Student: The target is a DUF1499 domain-containing protein from Psychromonas, and the sequence shown may be only one domain of it. Target sequence: MKTHRLLTALTAAFAIVALGACSDKLPADSGLSGSSFTACPASPNCVSSDSDAGDSEHFIAPLRFESSPEKAWSAVREEMQVLARTTIIAEKKNYLHFEVRSAFWGFVDDVKLQLRPNEGIIAVFSASRSGYYDFAVNRKRIENIRNKLLKRGVITCTGC
The binder is a 64-residue minibinder. Starting binder sequence: DILEAINDTIDNDPNFDPEAILSLLKILLRKGILEGRDFHQFYQKIFGKADIKAAAKLYDKFMQ

Here is the predicted structure of the unmutated complex.
Amino acid sequence: MKTHRLLTALTAAFAIVALGACSDKLPADSGLSGSSFTACPASPNCVSSDSDAGDSEHFIAPLRFESSPEKAWSAVREEMQVLARTTIIAEKKNYLHFEVRSAFWGFVDDVKLQLRPNEGIIAVFSASRSGYYDFAVNRKRIENIRNKLLKRGVITCTGC
Amino acid sequence: DILEAINDTIDNDPNFDPEAILSLLKILLRKGILEGRDFHQFYQKIFGKADIKAAAKLYDKFMQ
Repeated sequence: MKTHRLLTALTAAFAIVALGACSDKLPADSGLSGSSFTACPASPNCVSSDSDAGDSEHFIAPLRFESSPEKAWSAVREEMQVLARTTIIAEKKNYLHFEVRSAFWGFVDDVKLQLRPNEGIIAVFSASRSGYYDFAVNRKRIENIRNKLLKRGVITCTGC
Repeated sequence: DILEAINDTIDNDPNFDPEAILSLLKILLRKGILEGRDFHQFYQKIFGKADIKAAAKLYDKFMQ
């Protein structure tokens, strides 16, 4: 008669409990509120959907969807990637960062996008890396993308 | 390319026609080939001075 099976089961259970002391509770947790973008500087070459709506120089409406966040996110990625002189700098879950360069002198803009499913939006940020006056290129870029996404039916125009 | 040819003309032809160059830059701006910051740099090369307000006024006139 063999009694070895009971001893092995007890030893395994005890070892698991002893090793679990480090408790970084990371349920992926807080869900999907991304951080806000860094605030625009005082210069007029920055637009952000996180700016105060009364700050007309820097505020731009977010890209709002009412149906599929995945379709809206995929579509904005596609429309950004076909822009001339545009490069992905970083891609994470719910976050994209592009560089866009001007046609001749290569003035650099940073475009940052954040999918916020709980708010029903893609938050947008477009700012020149250097200089002061951008001839509204950062605002025009976002509005041109908005118009293309509206034509594709993946976003809505709240307050148009 | 057309932007390189314009730049070379401004740099190397002491008798270039500023109005002819500006008319071409207007076309490139309206087609979306040239943006305002590149236009401002061409303005500075054509007129020999940085003047963001004058360049912005001309840009706005061209884009109307």
Where on the target does it sit?

Tutor: Mostly on an aromatic patch. The target's F104, W105 and F107 form one part, and its Y133 and F135 another. Polar and charged target residues lie around them: S102, D109, S128, D134, K140 and R141. The binder's helix 3 covers the middle with R37, D38, H40, Q41, F42 and K45. Helix 1 brings L3, E4 and N7 to F104, helix 4 brings I52 and Y59 to the Y133/F135 side, and E35 sits in the loop before helix 3. Everything here about structure or binding is computed from models; none of it has been measured.

Student: Start with D38→F. The binder's D38, on helix 3, hydrogen-bonds to the target's S102 and to the backbone of A103, F104 and W105, and also packs against F104 and W105. How would binding shift with this swap?

Tutor: It would probably weaken, and by a lot. The model finds no trustworthy placement for F38, so there are no new contacts to read. A likely reason is that phenylalanine can't replace aspartate's hydrogen bonds. The template stays as it was.

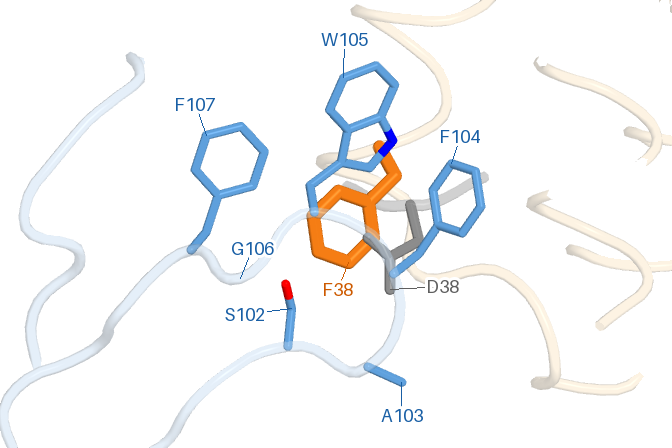
D38→F close-up, with the old side chain gray, the new one orange and target residues S102, A103, F104, W105, G106 and F107 blue. In every panel, a dashed line is a polar contact in that particular model; the text follows the consensus of the predictions, so the two can differ.

Student: Now E35→K. The binder's loop residue E35 packs against the target's S102, with the like-charged D109 close by. Is this candidate a tighter or a looser binder than the template?

Tutor: Looser, by a wide margin, in the predictions. The pose for K35 is again too uncertain to interpret. Charge alone would have suggested a gain, since lysine is opposite in charge to D109, so the known contacts don't explain this result. E35 stays.

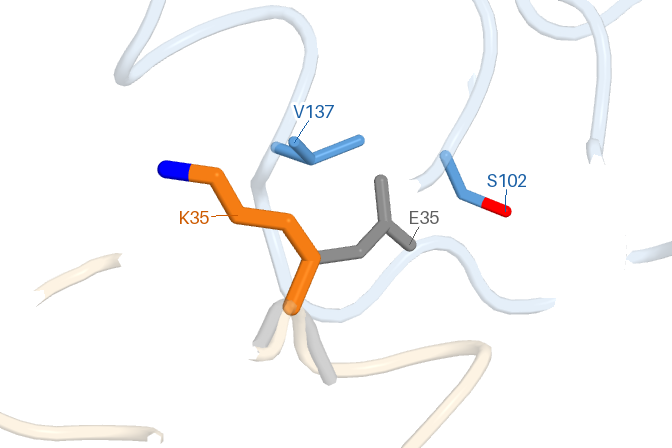
E35→K laid onto the earlier design's pose, near target residues S102 and V137.

Student: What's the verdict on R37→E: tighter, looser or the same? The binder's R37, on helix 3, forms a salt bridge with the target's D109, hydrogen-bonds to S128 and packs against F107 and D134. The target's R141, also positive, is nearby.

Tutor: Much looser, as predicted. No reliable pose emerges for E37. The swap reverses the charge, so the salt bridge with D109 would probably give way to repulsion. R37 remains in the template.

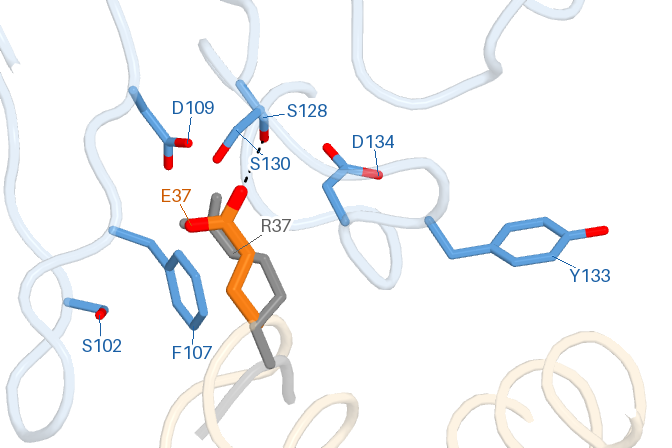
R37→E close-up, with target residues S102, F107, D109, S128, S130, Y133 and D134.

Student: On helix 1, the binder's E4 packs against the target's F104. With E4→Y, would the binder hold on more firmly?

Tutor: Yes, more firmly, according to the predictions. Y4 still packs against F104. The likely benefit is an aromatic ring, rather than a charged chain, beside the target's phenylalanine. This swap is carried forward, so the template now has Y4.

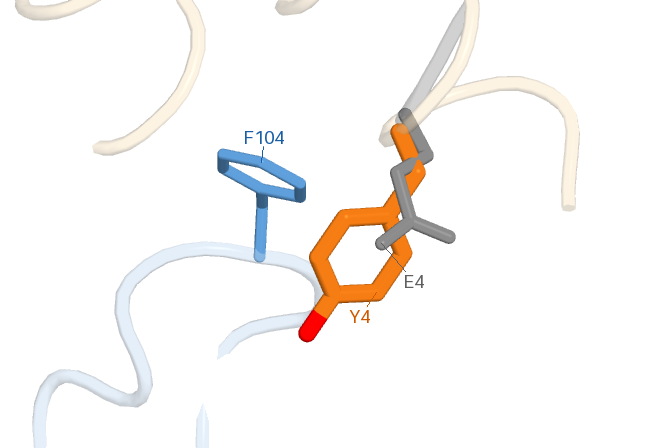
E4→Y close-up beside the target's F104.

Student: T9→I is also on helix 1, but the binder's T9 has no steady contact with the target. Real talk, is it bad news for binding?

Tutor: Yes, predicted binding suffers. I9 doesn't gain a steady target contact either, so the interface gives no reason for the loss. The template keeps T9.

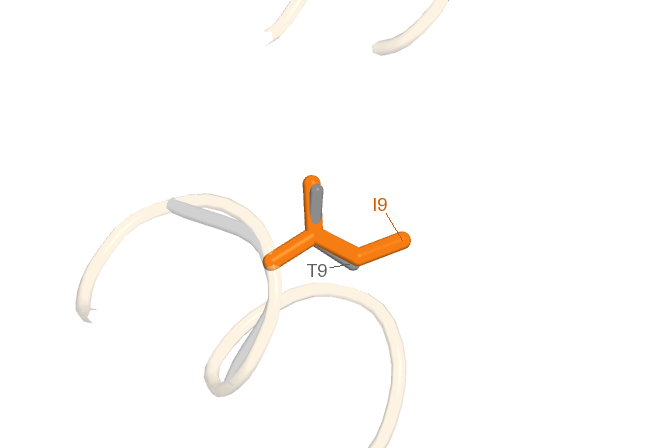
T9→I with the old binder laid onto the new pose; no target residue is close enough to be drawn.

Student: The binder's I52, on helix 4, packs against the target's Y133 and F135. Does I52→F gain or lose affinity?

Tutor: It is predicted to lose affinity. F52 packs against the same two target residues, so contact is kept. Perhaps the larger ring fits less well there, though the contact pattern doesn't prove it. I52 stays.

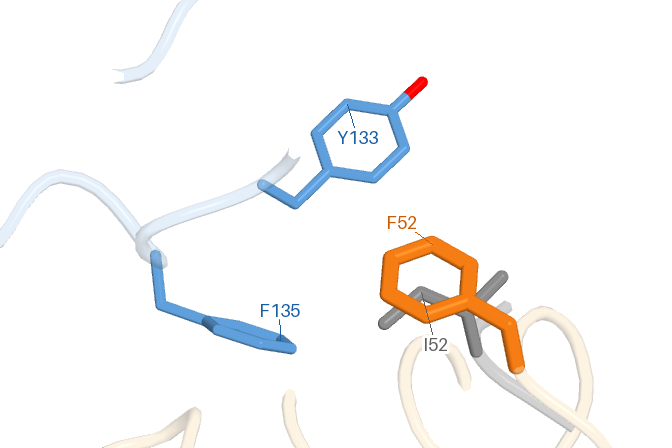
I52→F close-up, with target residues Y133 and F135.

Student: Take L24→I, on helix 2. The binder's L24 makes no steady target contact. How would binding shift?

Tutor: It would probably not shift. I24 has no steady contact either, and the two side chains are alike in size and greasiness. With nothing gained, the template keeps L24.

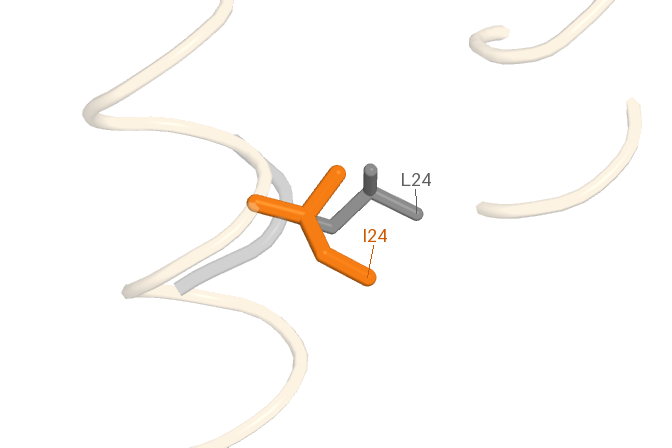
L24→I close-up; no target residue is close enough to be drawn.

Student: Back to position 4, where the template's Y4 packs against the target's F104. Is Y4→D tighter or looser?

Tutor: Much looser, by prediction. D4 hardly reaches F104. Aspartate is small and charged, so it probably offers that ring little to pack against. Y4 stays.

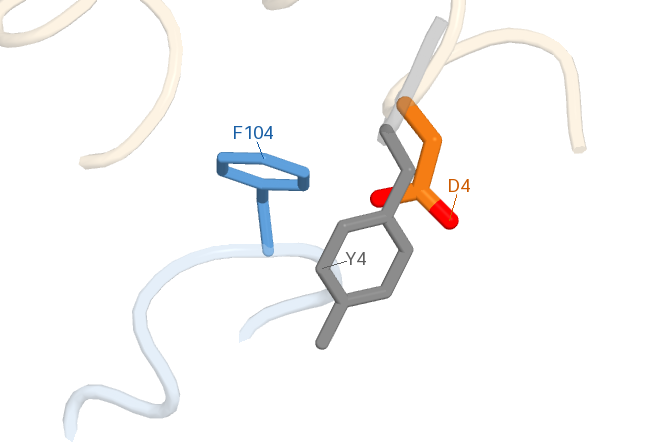
Y4→D close-up beside the target's F104.

Student: What about E35→L? The binder's E35 still packs against the target's S102, near D109. Tighter, looser or the same?

Tutor: Far looser, the models suggest. L35 has no dependable pose. Leucine removes the like charge near D109, yet that brings no predicted benefit. Perhaps this spot needs a polar side chain, but the contacts don't settle it. The template keeps E35.

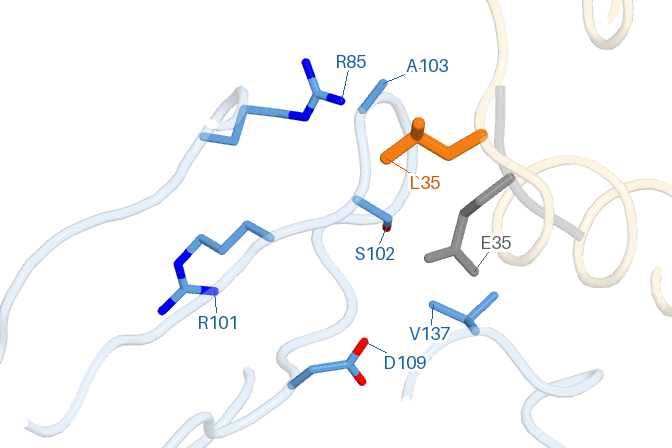
E35→L close-up, with target residues R85, R101, S102, A103, D109 and V137.

Student: The binder's F16 sits in a loop with no steady target contact. If it became tyrosine, F16→Y, would the binder hold on more firmly?

Tutor: Yes, more firmly, in the predictions. Y16 doesn't make a steady target contact either, so the gain can't be traced to the interface. The added hydroxyl may suit the binder's own loop, but that is a guess. The template now carries Y4 and Y16.

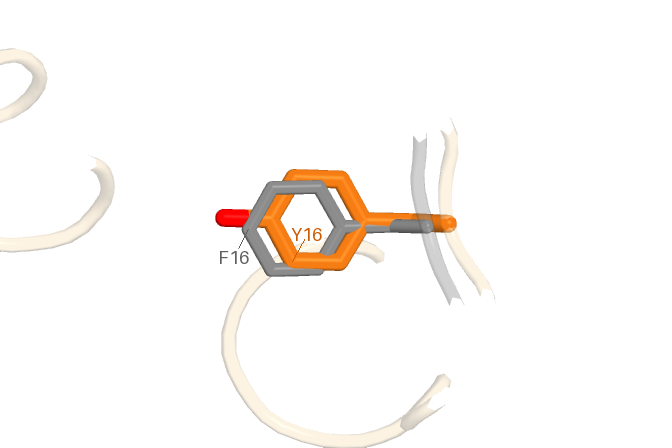
F16→Y with the old binder laid onto the new pose; no target residue is close enough to be drawn.

Student: On helix 4, the binder's Y59 packs against the target's F135 and hydrogen-bonds to K140. Is Y59→Q bad news for binding?

Tutor: Yes, predicted binding suffers badly. Q59 still packs against F135, but the hydrogen bond to K140 is gone. Elsewhere, the binder's K45 loses its packing on the target's W105, while E35 picks up V137 and R37 picks up F135. The likely cost is the lost ring and hydrogen bond, which the new contacts don't offset. Y59 stays.

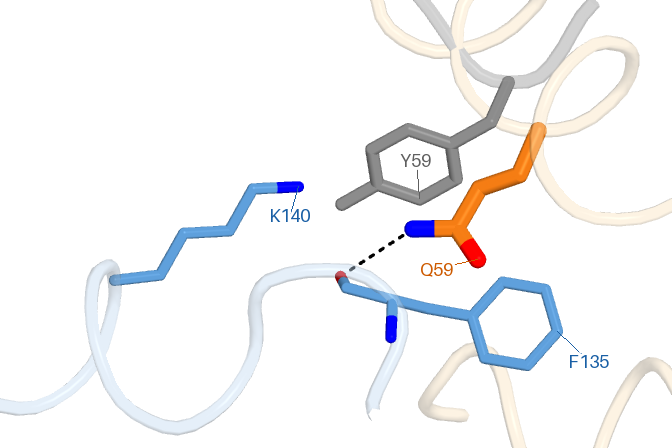
Y59→Q close-up, with target residues F135 and K140.

Student: K45→R keeps the positive charge. The binder's K45, on helix 3, packs against the target's W105. Does this candidate gain or lose affinity?

Tutor: It loses a great deal of affinity, as modelled. R45 packs against W105 too, so neither charge nor contact accounts for the drop. Arginine's bulkier end may fit poorly, but that is only a possibility. K45 remains.

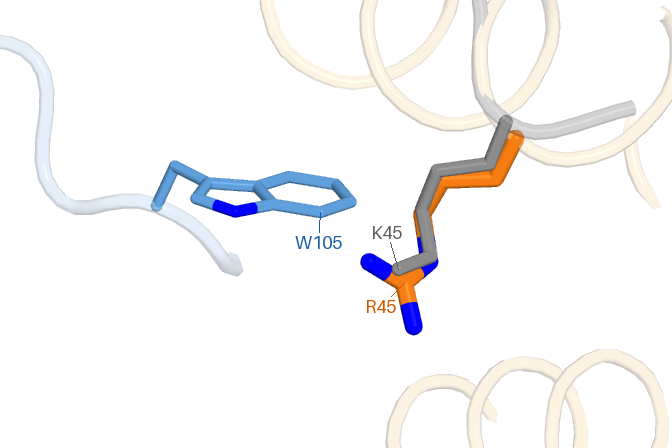
K45→R close-up beside the target's W105.

Student: Position 35 again, with E35→T. The binder's E35 packs against the target's S102, close to D109. How would binding shift?

Tutor: It would probably weaken severely. T35 has no pose worth trusting. Threonine is polar but shorter and uncharged, so polarity alone doesn't seem to be enough here. The template keeps E35.

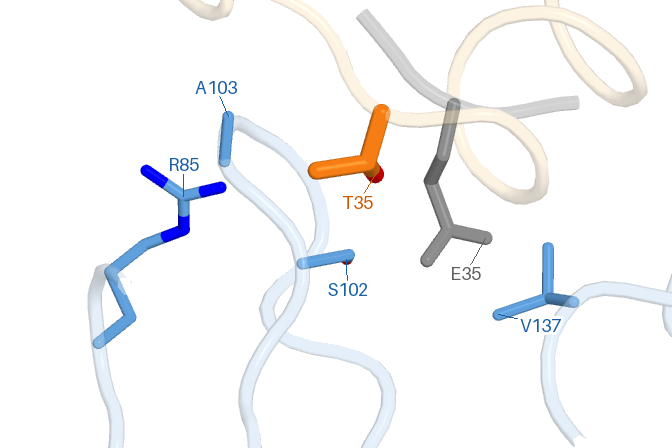
E35→T close-up, with target residues R85, S102, A103 and V137.

Student: D38→N is a gentler change than phenylalanine. The binder's D38 hydrogen-bonds to the target's S102 and to the backbone of A103, F104 and W105, and packs against F104 and W105. Tighter or looser?

Tutor: Much looser, by prediction. N38 keeps a hydrogen bond to the backbone of A103 and packing on W105, but the other contacts go. The binder's F42 also loses F104, although Y4 packs there. Asparagine is close to aspartate in size but has no charge, so the charge probably matters. D38 stays.

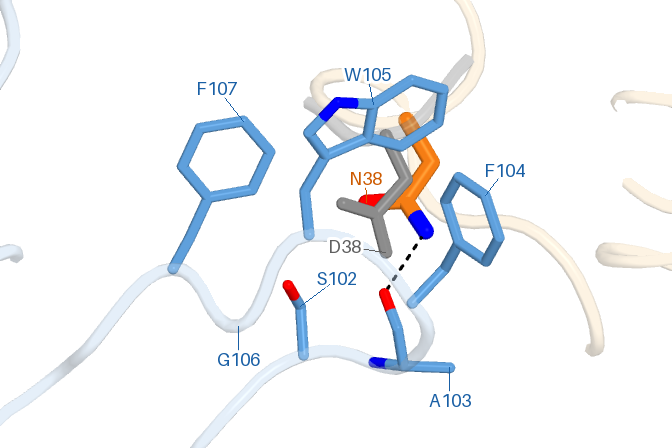
D38→N close-up, with target residues S102, A103, F104, W105, G106 and F107.

Student: Give me a verdict on F42→Y. The binder's F42, on helix 3, packs against the target's F104 and W105.

Tutor: Far looser, the predictions say. No confident placement comes out for Y42. The ring is kept and only a hydroxyl is added, so the likely problem is a polar group in a greasy, aromatic spot. F42 stays.

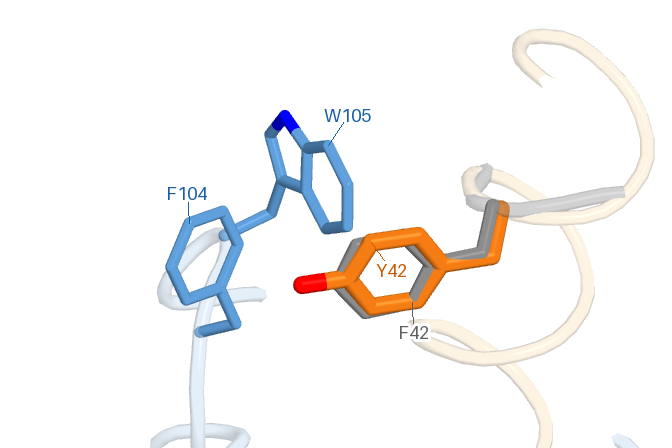
F42→Y laid onto the earlier design's pose, with target residues F104 and W105.

Student: In the current template, the binder's Y4 only grazes the target's F104. With Y4→K, would the binder hold on more firmly?

Tutor: No, less firmly, by prediction. K4 also only grazes F104, while the binder's R37 gains packing on the target's F135. Losing the aromatic ring for a charged chain is the likely cost. Y4 stays.

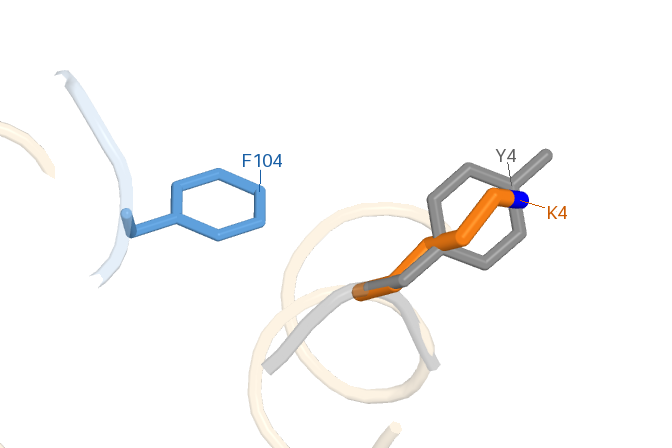
Y4→K close-up beside the target's F104.

Student: The binder's Q41, on helix 3, packs against the target's W105 and F107. Is Q41→N bad news?

Tutor: No, good news: predicted binding rises. N41 packs against W105 but no longer against F107, so the contact list alone doesn't explain the gain. Asparagine is the shorter side chain and may simply fit better. The template now carries Y4, Y16 and N41.

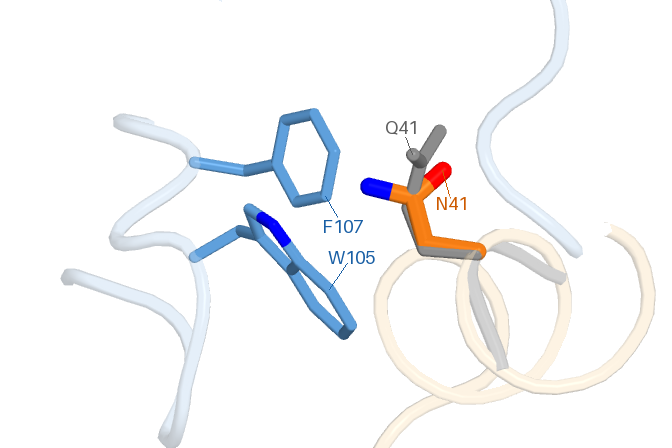
Q41→N with the old binder laid onto the new pose, near target residues W105 and F107.

Student: On helix 4, the binder's A56 only brushes the target's Y133 and F135. Does A56→F gain or lose affinity?

Tutor: It loses a lot of predicted affinity. F56 does pack against both Y133 and F135, and N41 gains F107, but the binder's I52 loses F135. The large ring probably crowds its neighbour. A56 stays.

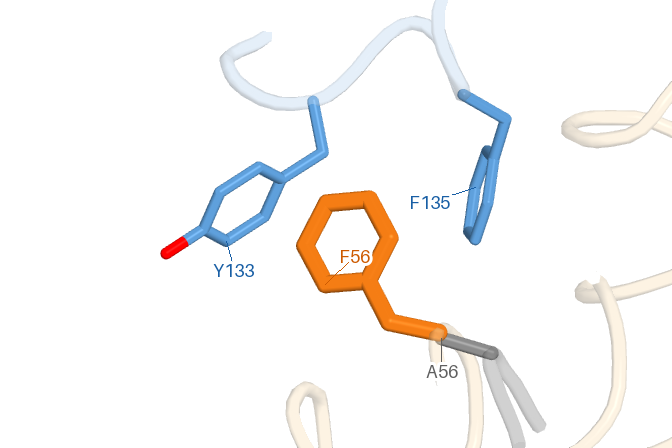
A56→F close-up, with target residues Y133 and F135.

Student: And F42→H? The binder's F42 packs against the target's F104 and W105. How would binding shift?

Tutor: It would probably weaken sharply. H42 has no reliable pose. Histidine is aromatic but smaller and more polar, which likely suits these two target rings less well. F42 stays.

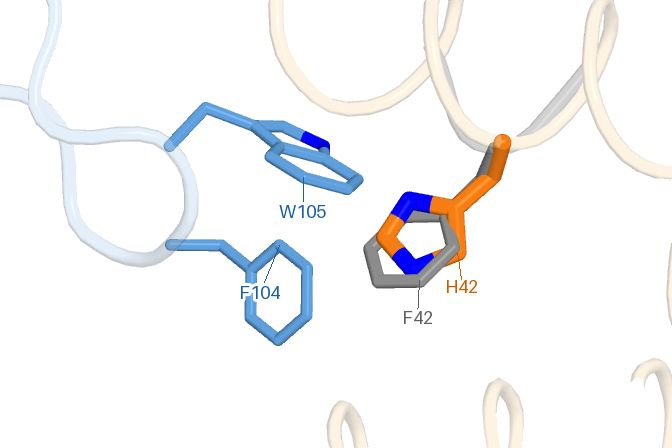
F42→H close-up, with target residues F104 and W105.

Student: So which design comes out best?

Tutor: The template with E4→Y/F16→Y/Q41→N. It is predicted to bind far better than the start, and its modelled interface is confident. Each of the three swaps helped when added alone to the template of its time. Final binder sequence: DILYAINDTIDNDPNYDPEAILSLLKILLRKGILEGRDFHNFYQKIFGKADIKAAAKLYDKFMQ

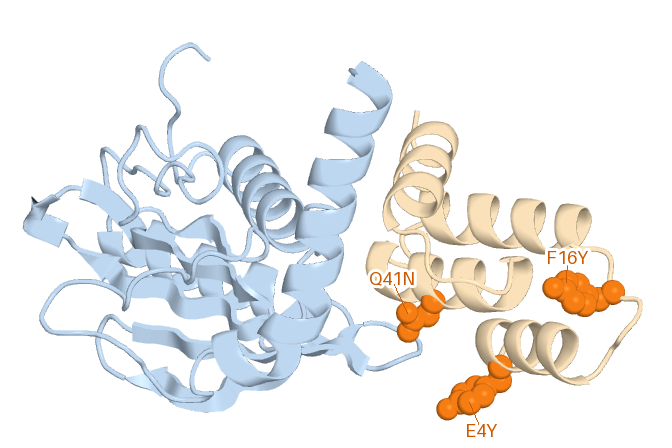
The whole final complex, with the target pale blue, the binder pale orange and the changed side chains as orange spheres.

Student: What does this target want from a binder?

Tutor: The predictions favor a helix 3 that keeps its key residues. At 38, use aspartate, for its charge and its hydrogen bonds to the target's S102 and the backbone of A103 to W105; asparagine and phenylalanine both fall far short. At 37, keep a positive arginine facing D109, not a negative residue. At 42, keep plain phenylalanine against F104 and W105, since tyrosine and histidine both do much worse. At 45, keep lysine over arginine, and at 41 prefer asparagine to glutamine, though the contacts explain neither preference.

Student: And outside helix 3?

Tutor: At 4, an aromatic tyrosine beside F104 beats glutamate, aspartate and lysine. At 59, tyrosine serves F135 and K140 better than glutamine does. At 52, isoleucine is favored over phenylalanine, and at 56 a small alanine is, so avoid adding bulk near Y133 and F135. Keep glutamate at 35: lysine, leucine and threonine all look much worse, for reasons the contacts leave open. Positions away from the target can matter too: tyrosine helps at 16 and isoleucine hurts at 9, while leucine and isoleucine look equivalent at 24.